The target is protein ApaG from Burkholderiales.

Target sequence: MQHPTLHVDVHTHYLPHQSSPAQSQYRFAYTVRITNQGAQAAQIIARHWWIEDANNRTEQVRGLGIVGEQPLLEPGETYEYTSGCALQTPQGQMRGHYLCVTDEGDVFECAIAPFEFNTTAQDNVAEIHSPNQEARVLH

Starting minibinder: SSDEEDEERSEEYIDFLEENLEDFEDQMDEYVDEGNIEGLKRLLKYMARLIRRNRDEFKESPELADRAIEILEELVDFLRKFRQ

Every structure and outcome below is computed, and none has been confirmed by experiment.

In the starting design, the first reference, binder Arg52 on helix 2 touches target Gln43, Gln70 and Leu72 and hydrogen-bonds to the Gln70 backbone. What does the swap R52H do?

Result: It is predicted to impair binding greatly. Histidine keeps that hydrogen bond but loses Leu72, and the backbone bond from binder Ala48 to target Gln43 disappears. The shorter side chain probably cannot span this surface.

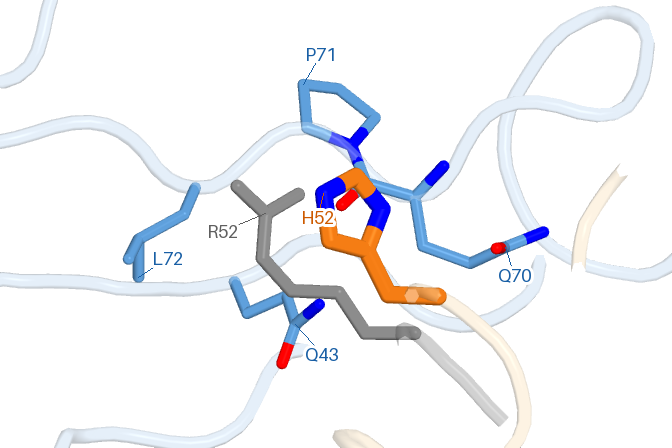
R52H, with the old side chain gray, the new one orange, and target Gln43, Gln70 and Leu72 blue. Each close-up shows one of several predicted models, with close polar atoms joined by dashes; the text goes by what most predictions agree on, which may be fewer bonds.

Binder Ile51, also on helix 2, rests against target Ile45, Leu64 and Gln70. How does I51S fare?

Result: The variant is predicted to bind far worse, and the model cannot place it reliably. A small, polar serine likely leaves the two hydrophobic target side chains poorly covered.

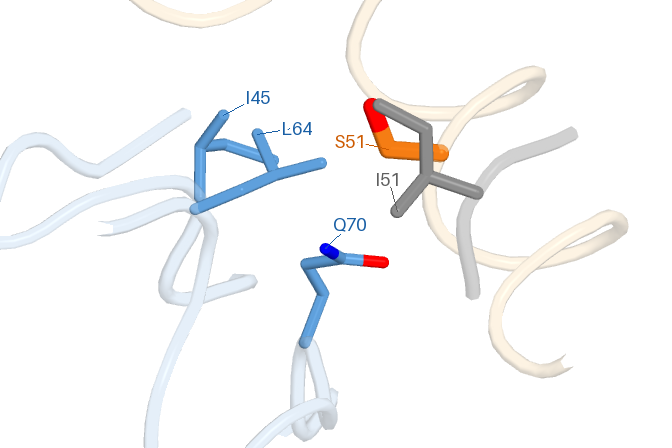
I51S beside target Ile45, Leu64 and Gln70.

On helix 3, binder Ile69 lies over target Gly63 and Leu64. What follows from I69N?

Result: Binding is much less likely, by the model, and no dependable arrangement emerges. Asparagine is similar in size, so the cost may lie in burying an amide without hydrogen-bond partners.

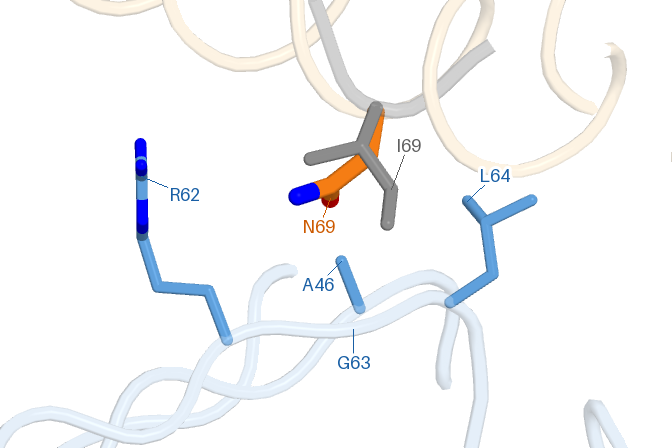
I69N near target Arg62, Gly63 and Leu64.

One turn earlier, binder Ala65 also touches target Leu64. What happens with A65L?

Result: Predicted binding is far worse, with the binder's placement uncertain. Leucine preserves the hydrophobic character, which suggests that its bulk crowds a spot suited to a methyl group.

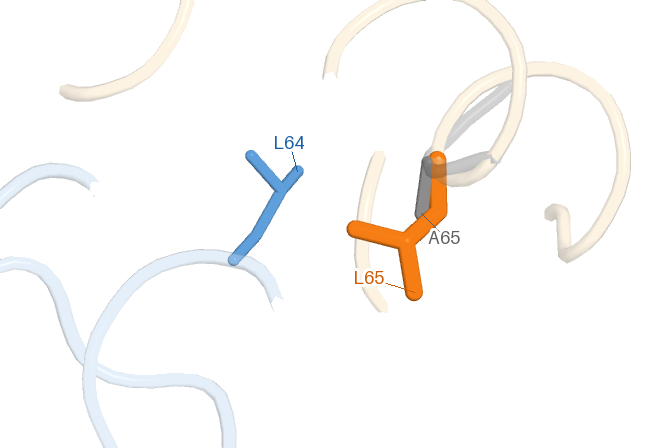
A65L laid onto the earlier design's pose, beside target Leu64.

Back at binder Ile51, against target Ile45, Leu64 and Gln70, what does I51V do?

Result: The swap is predicted to improve binding, and this variant becomes the reference. Valine touches the same residues, so the contacts do not explain the gain. It may fit more easily while remaining branched and hydrophobic, unlike serine.

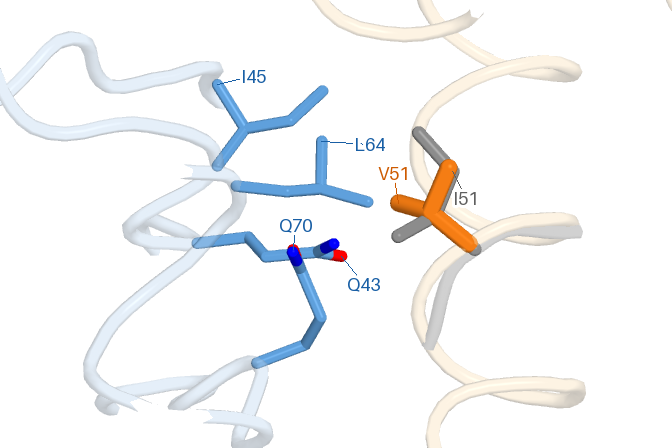
I51V with target Ile45, Leu64 and Gln70, the old binder laid onto the new pose.

In this reference, binder Leu44 on helix 2 contacts target Val101. How does L44V compare?

Result: This variant is predicted to bind better and takes over as the reference. Valine keeps Val101 and adds target Gly105 and Val107, although binder Arg80 loses touch with target Glu109. A compact side chain may let the helix settle against these strands.

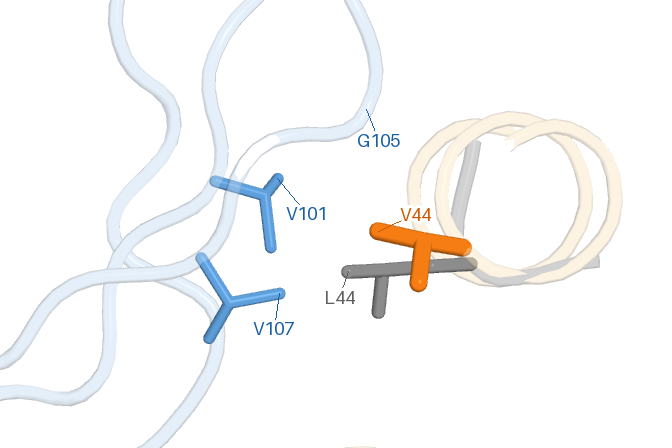
L44V among target Val101, Gly105 and Val107.

Binder Ala48 on helix 2 hydrogen-bonds through its backbone to target Gln43. What is the effect of A48T?

Result: The model finds the variant much less likely to bind and gives no trustworthy complex. Threonine has the same backbone groups, so its branched side chain is the likely obstacle to a close approach.

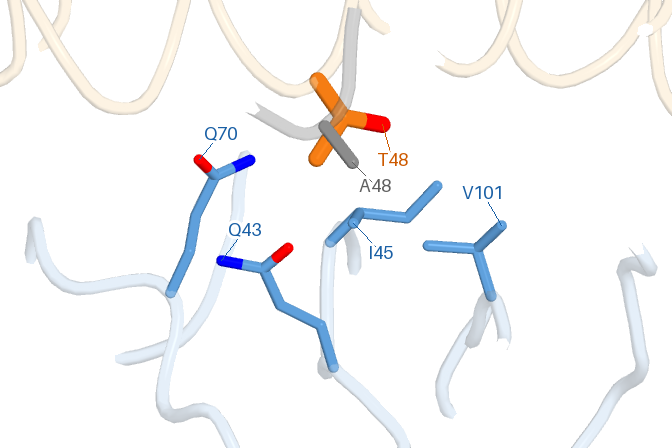
A48T near target Gln43, Ile45, Gln70 and Val101.

What if A48Q puts a longer, flexible side chain at the same contact with target Gln43?

Result: It is predicted to impair binding severely, leaving the contacts unresolved. Together with threonine, this suggests that there is little room beyond alanine, though polarity could also contribute.

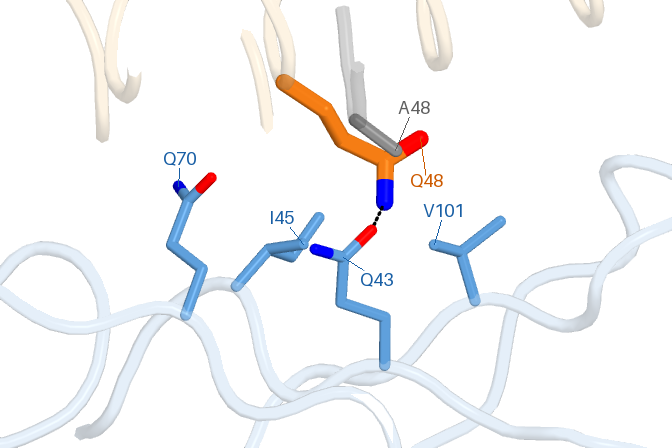
A48Q with target Gln43, Ile45, Gln70 and Val101.

Binder Leu72 on helix 3 leans on target Ile45. How does L72R turn out?

Result: The variant is predicted to bind far worse and has no reliable placement. Arginine probably brings a charge into a hydrophobic contact, where shedding water is costly.

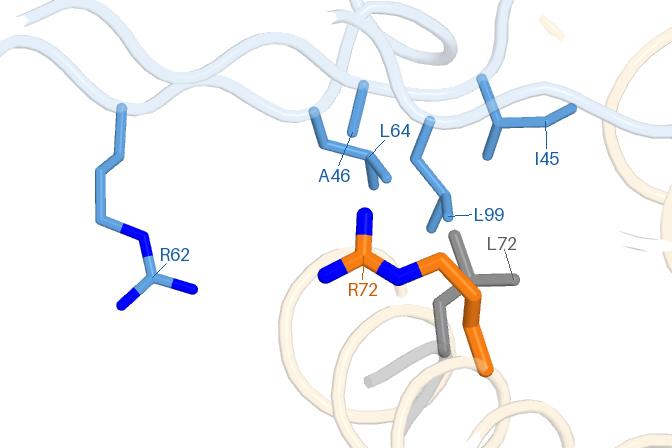
L72R near target Ile45, Arg62, Leu64 and Leu99.

Binder Lys41 on helix 2 forms a salt bridge with target Asp106. What does K41Q change?

Result: Predicted binding stays about the same, and the reference keeps lysine. Glutamine hydrogen-bonds to Asp106, so a neutral polar partner seems sufficient here.

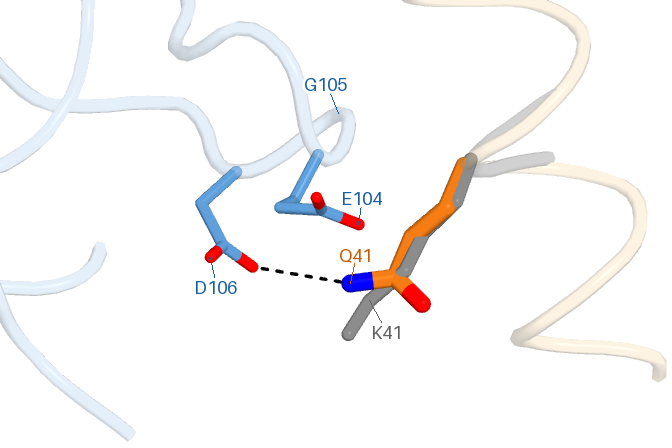
K41Q beside target Glu104, Gly105 and Asp106.

Where binder Ile69 covers target Gly63 and Leu64, what comes of I69S?

Result: Binding becomes much less likely, by the model, which settles on no clear complex. Both serine and asparagine fare badly, suggesting that this stretch of strand needs hydrophobic cover.

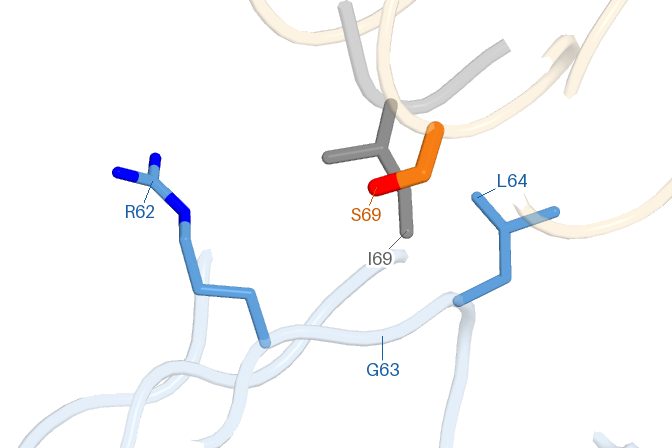
I69S next to target Arg62, Gly63 and Leu64.

Binder Ala48 bonds to target Gln43, while binder Phe58 on helix 2 and Ala68 on helix 3 touch target Leu64. What do A48L, F58Y and A68K do together?

Result: They are predicted to impair binding greatly, and the new contacts cannot be read with confidence. Crowding at position 48 would fit the earlier variants, but a hydroxyl or charge near Leu64 could also hurt. No single swap can be blamed.

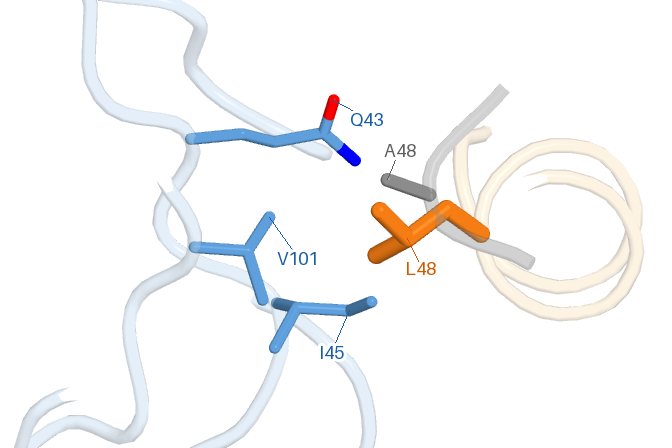
A48L laid onto the earlier design's pose, near target Gln43, Ile45 and Val101.

Binder Val51 meets target Ile45, Leu64 and Gln70. How does V51N fare?

Result: This variant is predicted to bind far worse. Asparagine keeps Leu64 and Gln70 but loses Ile45. Binder Val44 also leaves target Gly105, and binder Arg52 loses its bond to the Gln70 backbone. As with serine, polarity appears ill suited to this site.

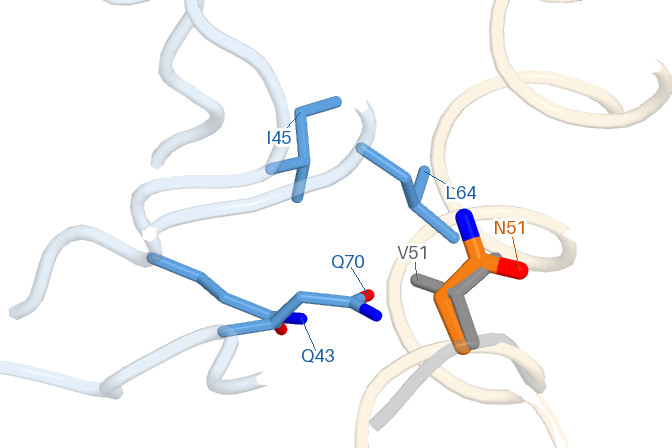
V51N among target Gln43, Ile45, Leu64 and Gln70.

Binder Lys41 pairs with target Asp106. On helix 3, binder Leu72 touches target Ile45, and binder Val76 touches target Leu99 and Val107. What happens with K41Q, L72F and V76K combined?

Result: The variant is more likely to bind, by the model, and becomes the reference. Gln41 hydrogen-bonds to Asp106 and touches target Gly105, Phe72 spans target Ile45 and Val101, and Lys76 keeps Val107 while forming a salt bridge with target Glu109.

Elsewhere, binder Ile69 gains target Ala46 and Arg62, and binder Val51 loses Ile45. Binder Arg52 trades its packing against target Gln70 and Leu72 for another hydrogen bond to Gln70. Since K41Q alone changes little, the aromatic ring or new charge pair may be responsible, but neither is tested separately.

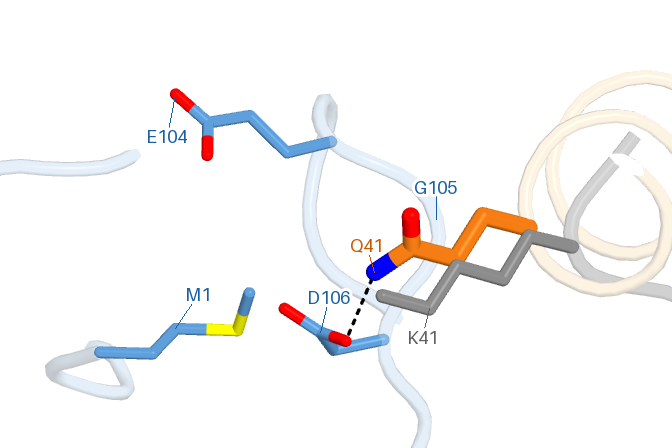
K41Q with target Met1, Glu104, Gly105 and Asp106.

Binder Lys59 on helix 2 lies against Gly68 in a target loop. What does K59R do?

Result: Predicted binding is essentially unchanged, so the reference stands. Arginine keeps the contact and adds a hydrogen bond to the Gly68 backbone, perhaps worth little because water can supply the same bond.

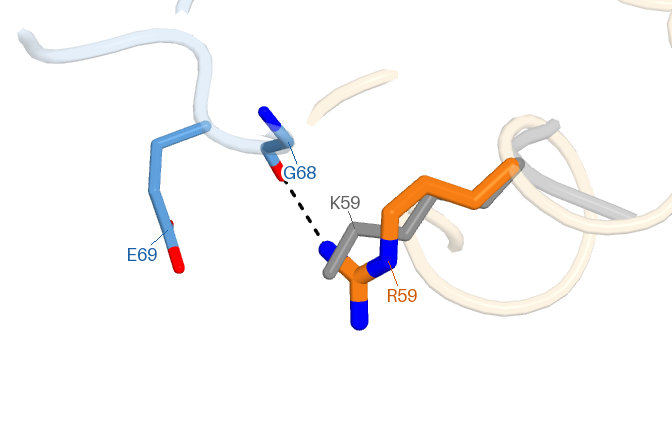
K59R beside target Gly68 and Glu69.

Binder Arg52 hydrogen-bonds with target Gln70, binder Phe72 touches target Ile45 and Val101, and binder Glu73 touches target Leu99 near the like-charged Glu109. How do R52M, F72Y and E73F fare together?

Result: The combination is predicted to bind far worse. Met52 only grazes target Gln43 and Gln70. Tyr72 trades Val101 for target Leu64 and bonds to Gln70, while Phe73 covers target Ala46, Arg62 and Leu99.

Helix 3 gains further contacts, including a salt bridge from binder Arg80 to Glu109, but helix 2 loses others, including the bond from binder Ala48 to Gln43. Losing Arg52 may outweigh the gains, consistent with R52H, though the swaps are not isolated.

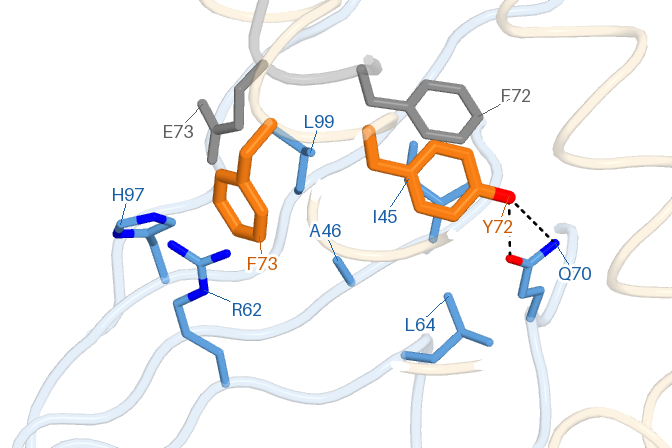
F72Y and E73F near target Ile45, Ala46, Arg62, Leu64, Gln70 and Leu99.

The best design overall carries K41Q, L44V, I51V, L72F and V76K, and is predicted to bind far better than the start.

Final sequence: SSDEEDEERSEEYIDFLEENLEDFEDQMDEYVDEGNIEGLQRLVKYMARLVRRNRDEFKESPELADRAIEIFEELKDFLRKFRQ

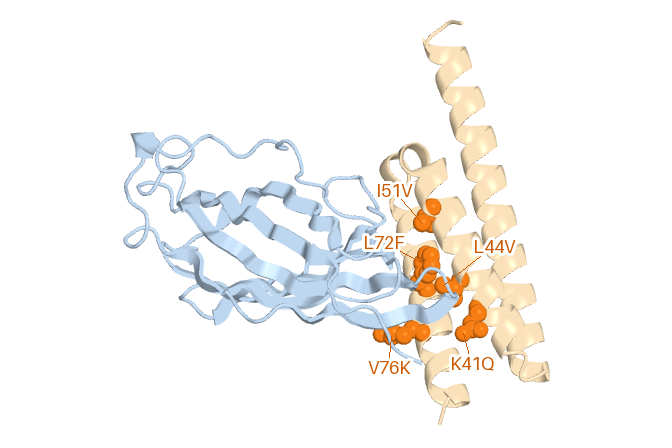
The final complex, with the target pale blue, the binder pale orange and side chains that differ from the start as orange spheres.

The predictions favor a binder that covers the target's strand residues Ile45, Leu64, Val101 and Val107 with closely fitted hydrophobic side chains. On the binder, that means valine at 44 and 51, isoleucine at 69, and alanine at 48 and 65. Phe72 and Lys76 are favored as part of a combination, with the lysine reaching target Glu109.

Around this core, they favor keeping binder Arg52 bonded to target Gln70, while accepting lysine or glutamine at 41 and lysine or arginine at 59. They argue against extra bulk at 48 or 65, polar residues at 51 or 69, and a positive charge at 72.